Student: The target is a DUF427 domain-containing protein from Pseudomonas sp. Bc-h: MKIPGPDHPITISPLKGRVTVQFKGVQVAQSDKALELKEAQYPAVIYVPRSDISIEHYVRTEHRTHCPYKGDASYFSLTADGQSAENAVWTYEEAYPSVKEIEGHVAFYPDKVTLKVH

The starting design is a nanobody: QVQLVESGGGLVQAEGSLRLSCLVSGDEFGGGDLGWYRQAPGKQREFVARIGYRDRTNYADSVRGRFTISKDNSKKTLYLQMGSLQPEDTAVYYCRLRFLGSYWGQGTQVTVSS

Numbering each chain sequentially, without an antibody scheme, how does the binder sit?

Tutor: Every structure and binding outcome here is computed, and none is measured. In the binder's CDR3, Phe99 and Leu100 lie on a largely hydrophobic patch around target Phe76, with binder Arg98 and Gly101 on either side. In CDR1, Glu28 rests against target Ile55, and Gly31 meets the target's backbone. In CDR2, Tyr53 lies on the target's strands, while Arg54 and Arg56 pair with target glutamates.

Student: Binder Gly101 makes a backbone hydrogen bond to target Glu93. How does a mutant with tryptophan in its place stack up against the start?

Tutor: Far behind in predicted binding. No reliable pose emerges, perhaps because this spot needs glycine's small size or backbone flexibility.

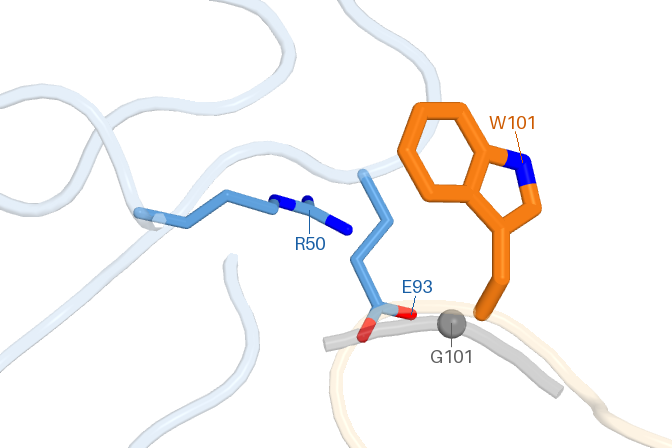
Tryptophan in place of Gly101, overlaid on the earlier pose near target Arg50 and Glu93, with the old residue gray, the new orange and the target's blue. These views use one predicted model apiece and draw its polar contacts as dashes; some don't hold up in repeat predictions, and the text doesn't count them.

Student: Binder Tyr53 touches target Val59, Thr61 and Ser77, hydrogen bonding to the serine. What does phenylalanine there do to the interaction?

Tutor: It loosens the predicted interaction. The ring keeps Val59 and Thr61 but loses Ser77, suggesting that a wholly nonpolar side chain suits this partly polar surface less well.

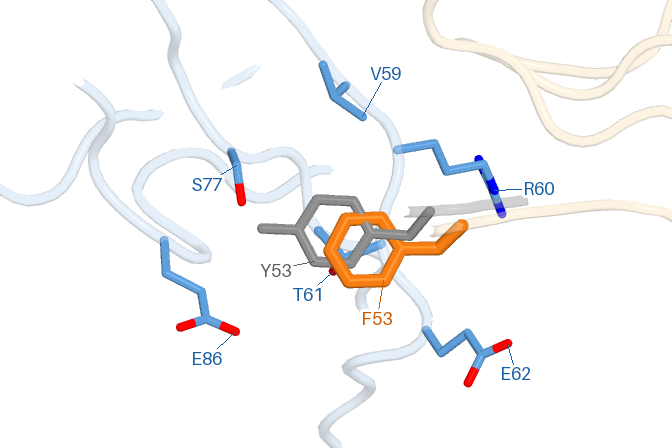
Phenylalanine in place of Tyr53, near target Val59, Thr61 and Ser77.

Student: Binder Asp27 grazes target Ile55. Does phenylalanine in its place make a poorer binder?

Tutor: Yes, a far poorer one by prediction, with no dependable pose. So faint a contact doesn't explain the loss.

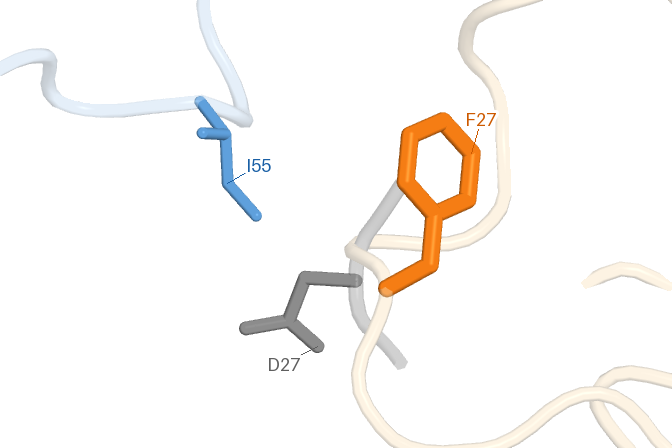
Phenylalanine in place of Asp27, overlaid on the earlier pose beside target Ile55.

Student: Binder Leu100 lies against target Arg50, Phe76, Thr91 and Val106, with a backbone hydrogen bond to that arginine. Does phenylalanine there strengthen or weaken the complex?

Tutor: It strengthens the modelled complex, and this mutant becomes the running best. The hydrogen bond and Thr91 contact go, but the ring keeps the other packing and reaches target Ile53. A larger nonpolar side chain probably fills the patch better.

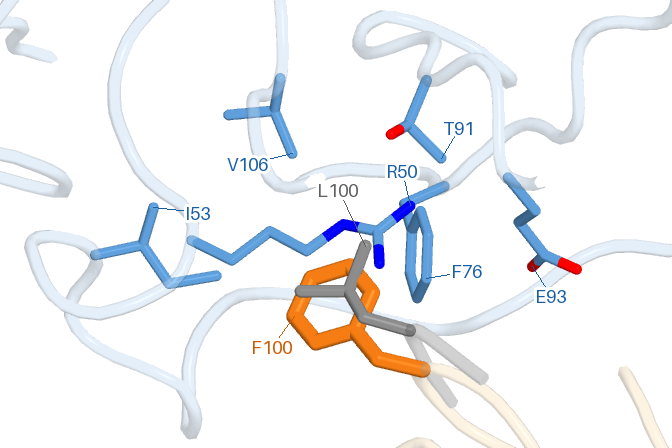
Phenylalanine in place of Leu100, among target Arg50, Ile53, Phe76 and Val106.

Student: Binder Gly30 has no lasting contact with the target. How does arginine in its place compare with the running best?

Tutor: It comes out ahead in predicted binding and is carried forward with Phe100. Arginine finds no steady partner either, so contacts don't explain the gain. Its charge or an effect on loop shape might help.

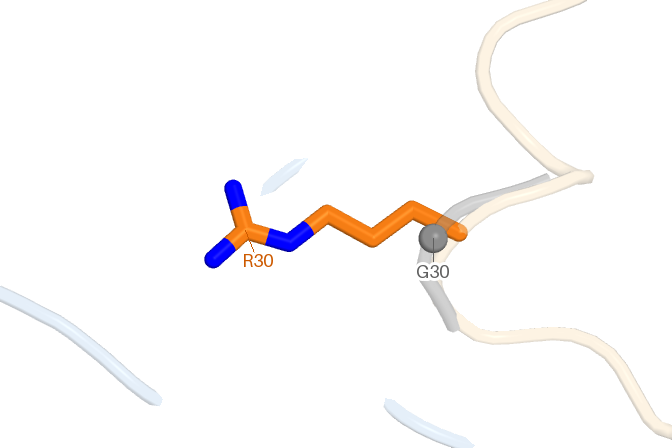
Arginine in place of Gly30, with no target residue close enough to be drawn.

Student: Binder Gly31 and target Arg60 share a hydrogen bond between their backbones. What does isoleucine in place of Gly31 do?

Tutor: It greatly loosens the predicted interaction, leaving the binder's placement uncertain. A side chain may stop the backbones from approaching closely.

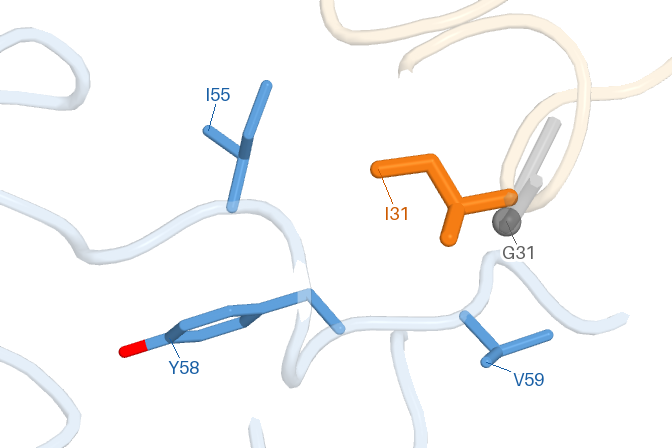
Isoleucine in place of Gly31, near target Ile55, Tyr58 and Val59.

Student: Binder Phe100 nestles among target Arg50, Ile53, Phe76 and Val106. Is a mutant with tyrosine there a poorer binder?

Tutor: Yes, it is predicted to be much poorer, and no convincing pose remains. Tyrosine adds only a hydroxyl, which may lack room or be costly to bury without a hydrogen bond partner.

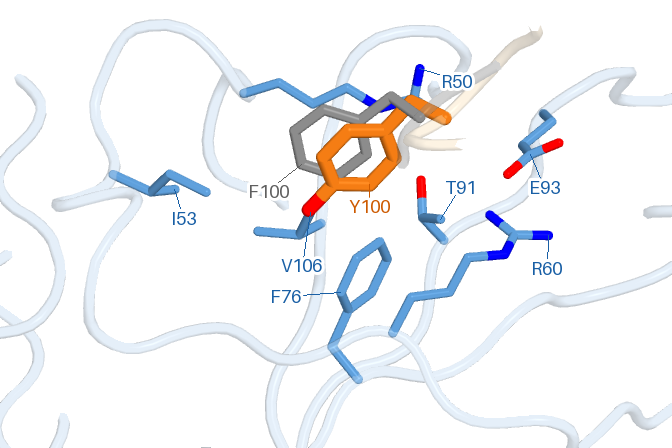
Tyrosine in place of Phe100, overlaid on the earlier pose among target Arg50, Ile53, Phe76 and Val106.

Student: Binder Phe99 touches target Ile55, Tyr58 and Phe76, with a backbone hydrogen bond to target Arg60. Does leucine there strengthen or weaken the complex?

Tutor: It weakens the modelled complex sharply. Leucine keeps the hydrogen bond and touches Ile55, Arg60 and Phe76, but loses Tyr58. Binder Phe100 picks up target Ile55 and Tyr58, while binder Tyr53 stops packing against target Ser77. The interface seems to rearrange around a gap that leucine cannot fill.

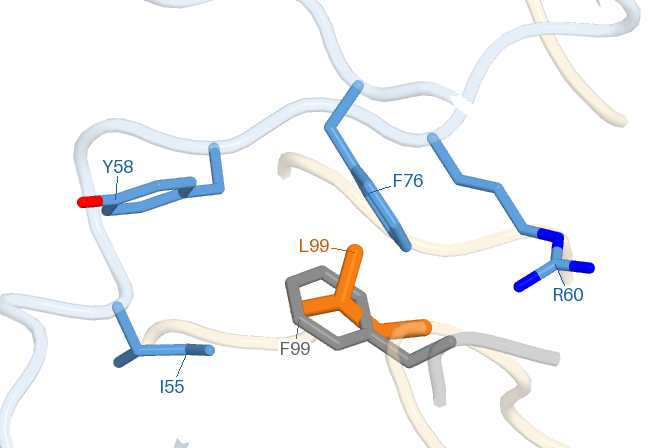
Leucine in place of Phe99, among target Ile55, Tyr58, Arg60 and Phe76.

Student: How does valine in place of binder Phe100, on its patch around target Ile53 and Val106, stack up?

Tutor: Behind the running best in predicted binding. Valine touches target Arg50, Phe76 and Gly104 but is probably too short for Ile53 and Val106, and binder Tyr53 again loses its packing against target Ser77. New salt bridges, from binder Glu28 to target Arg50 and binder Arg98 to target Glu93, apparently cannot compensate.

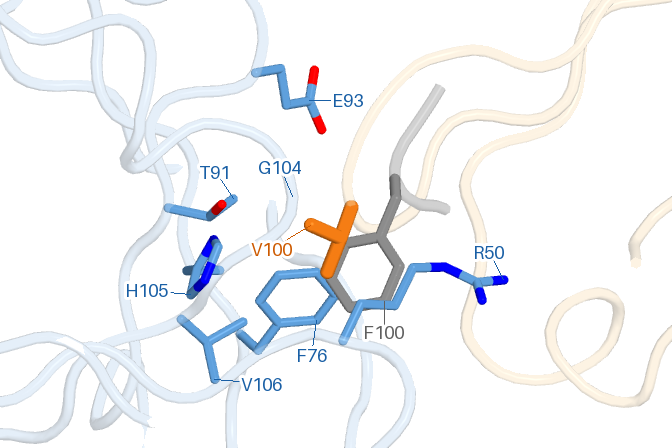
Valine in place of Phe100, near target Arg50, Phe76, Gly104 and Val106.

Student: What does aspartate do in place of binder Tyr53, which covers target Val59, Thr61 and Ser77?

Tutor: Nothing notable; the predicted interaction holds, and tyrosine stays. Aspartate keeps only Thr61 and sits near the like charge of target Glu62, so contacts don't explain the tolerance. Given the phenylalanine result, polarity may matter more here than a ring.

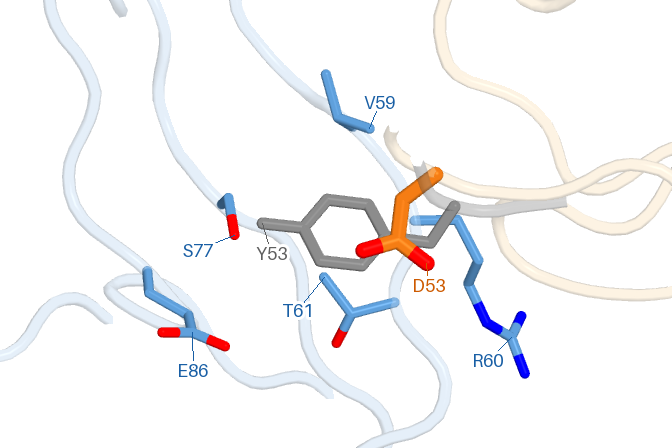
Aspartate in place of Tyr53, near target Val59, Thr61 and Ser77.

Student: Binder Arg56 forms a salt bridge with target Glu62. Does threonine in its place make a poorer binder?

Tutor: Yes, far poorer in the prediction. Short and neutral, threonine makes no steady contact. Binder Arg98 now pairs with Glu62, but that seems no substitute for the original bridge.

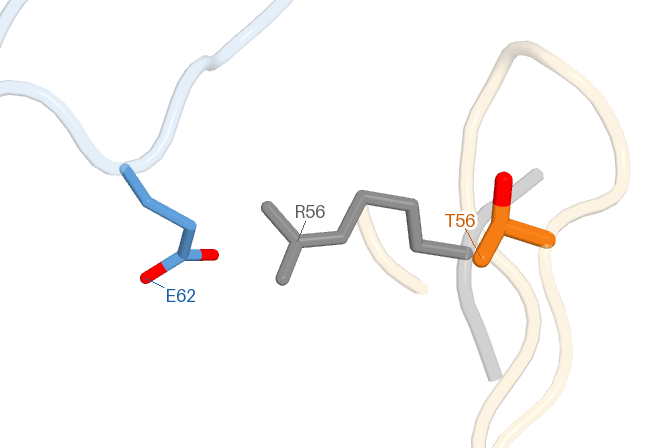
Threonine in place of Arg56, near target Glu62.

Student: Binder Asp33 just brushes target Arg60. Does asparagine there strengthen or weaken the complex?

Tutor: Neither, as modelled, so aspartate stays. Asparagine hydrogen bonds to target Glu62, and binder Tyr53 to target Glu86. Such bonds may do little more than replace bonds to water.

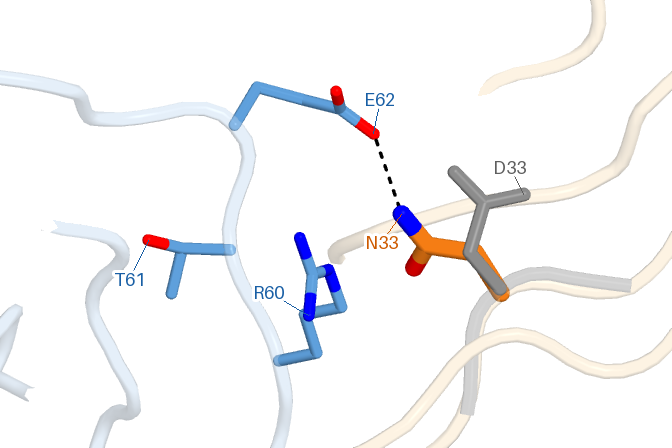
Asparagine in place of Asp33, near target Arg60, Thr61 and Glu62.

Student: How does tryptophan in place of binder Phe99, against target Ile55, Tyr58 and Phe76, compare with the running best?

Tutor: Far behind in computed binding. Those contacts and the backbone hydrogen bond persist, and binder Arg98 gains a salt bridge to target Glu93, so the contacts don't account for it. The bigger ring may fit only with strain.

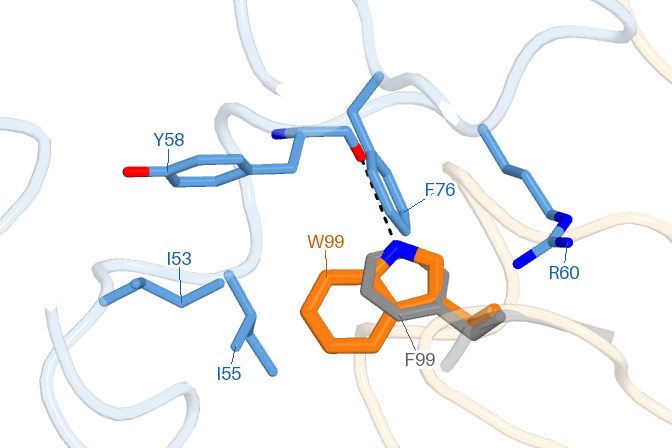
Tryptophan in place of Phe99, among target Ile55, Tyr58, Arg60 and Phe76.

Student: Binder Arg54 has a salt bridge to target Glu86. What does asparagine in its place do?

Tutor: It loosens the predicted interaction. Asparagine has no steady partner, and binder Tyr53 loses target Thr61 and Ser77, although binder Arg98 gains a bridge to target Glu62. Arg54 may help hold its neighbor in place.

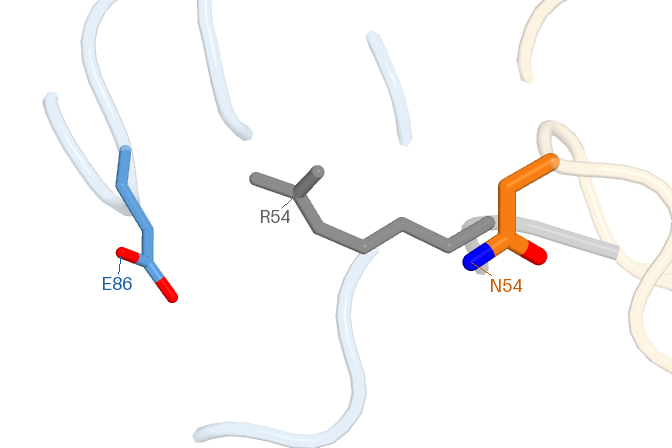
Asparagine in place of Arg54, near target Glu86.

Student: The binder's own Arg50 forms a salt bridge with target Glu62 in the running best. Is a mutant with serine there a poorer binder?

Tutor: Yes, it is expected to be poorer. Serine makes no lasting contact, and binder Arg98 stops packing against target Arg60. Losing a positive partner for Glu62 is the likely cost.

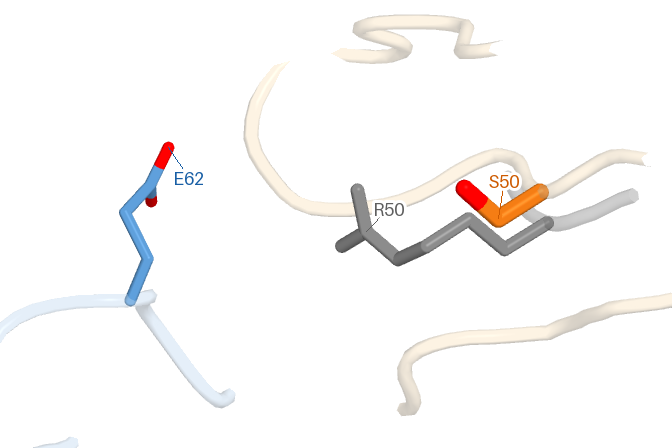
Serine in place of binder Arg50, near target Glu62.

Student: Does histidine in place of binder Arg56, the other partner of target Glu62, strengthen or weaken the complex?

Tutor: It weakens the modelled complex. Histidine only grazes Glu62. Being shorter and mostly uncharged, it probably cannot supply the salt bridge, much like threonine.

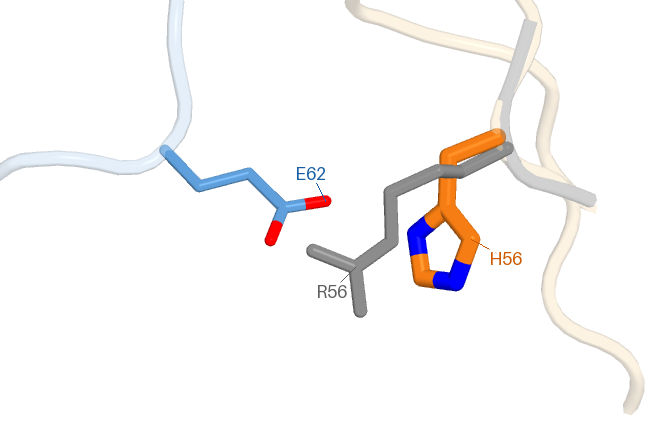
Histidine in place of Arg56, near target Glu62.

Student: How does tryptophan stack up in place of binder Gly31, the backbone partner of target Arg60?

Tutor: Far behind in predicted binding, with no trustworthy pose. Together with isoleucine, it suggests there is no room for bulk here.

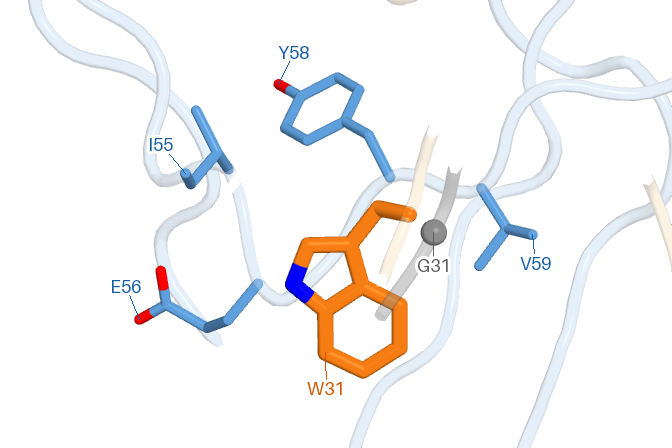
Tryptophan in place of Gly31, near target Ile55, Glu56, Tyr58 and Val59.

Student: Binder Arg98 leans on target Arg60, close to both its positive charge and that of target Arg64. What does lysine in place of Arg98 do?

Tutor: It tightens the predicted interaction and joins the running best. The packing and like-charge neighbors are unchanged, so the reason is unclear. Lysine's smaller charged tip may be easier to accommodate.

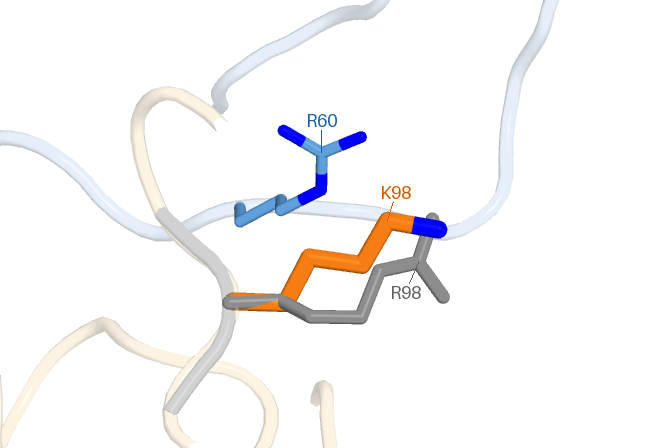
Lysine in place of Arg98, beside target Arg60.

Student: Binder Arg30 now lightly touches target Glu56. Does lysine in its place make a poorer binder?

Tutor: No, an equivalent one by prediction, so arginine stays. Lysine brushes Glu56 just as lightly, suggesting that either positive residue serves.

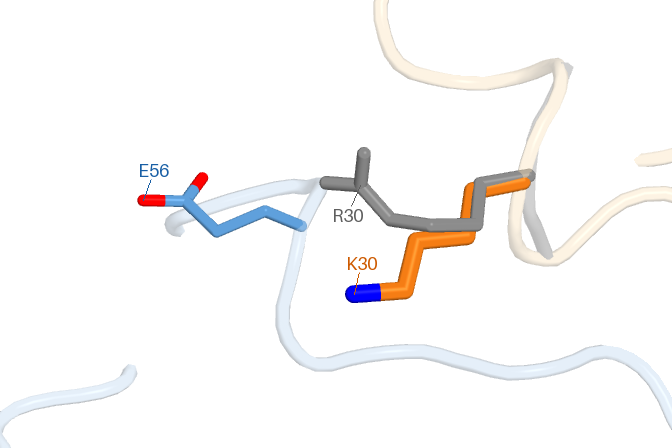
Lysine in place of Arg30, near target Glu56.

Student: Which design is best overall?

Tutor: The one with three mutations: phenylalanine in place of Leu100, arginine in place of Gly30 and lysine in place of Arg98. It has a confidently modelled interface and is predicted to bind far better than the start: QVQLVESGGGLVQAEGSLRLSCLVSGDEFRGGDLGWYRQAPGKQREFVARIGYRDRTNYADSVRGRFTISKDNSKKTLYLQMGSLQPEDTAVYYCRLKFFGSYWGQGTQVTVSS

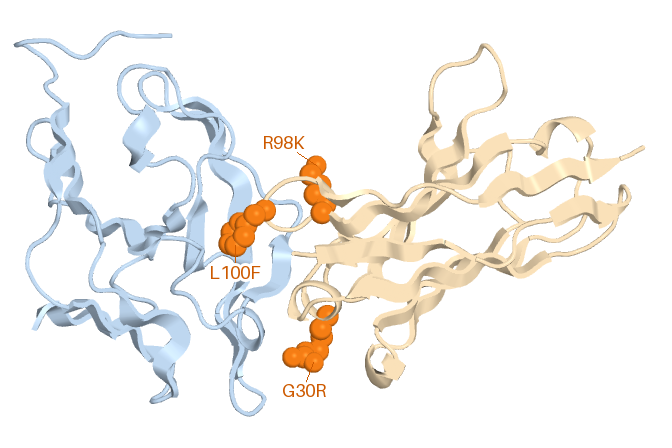
The whole final complex, with the target pale blue, the binder pale orange and the side chains that differ from the start as orange spheres.

Student: So what does this target want from a binder?

Tutor: The predictions favor a closely fitted hydrophobic center, with phenylalanine at binder positions 99 and 100 against the patch around target Phe76. They disfavor both leucine and tryptophan at 99, and smaller side chains or an added hydroxyl at 100.

They also favor long, positive side chains in CDR2, with binder Arg50 and Arg56 pairing with target Glu62, and binder Arg54 with target Glu86. Elsewhere on the binder, they prefer lysine to arginine at 98, accept either at 30, and tolerate tyrosine or aspartate at 53, where phenylalanine does worse.

Finally, they favor keeping binder Gly31 and Gly101, whose backbones bond to target Arg60 and Glu93 respectively, and avoiding bulky hydrophobic residues there or in place of binder Asp27.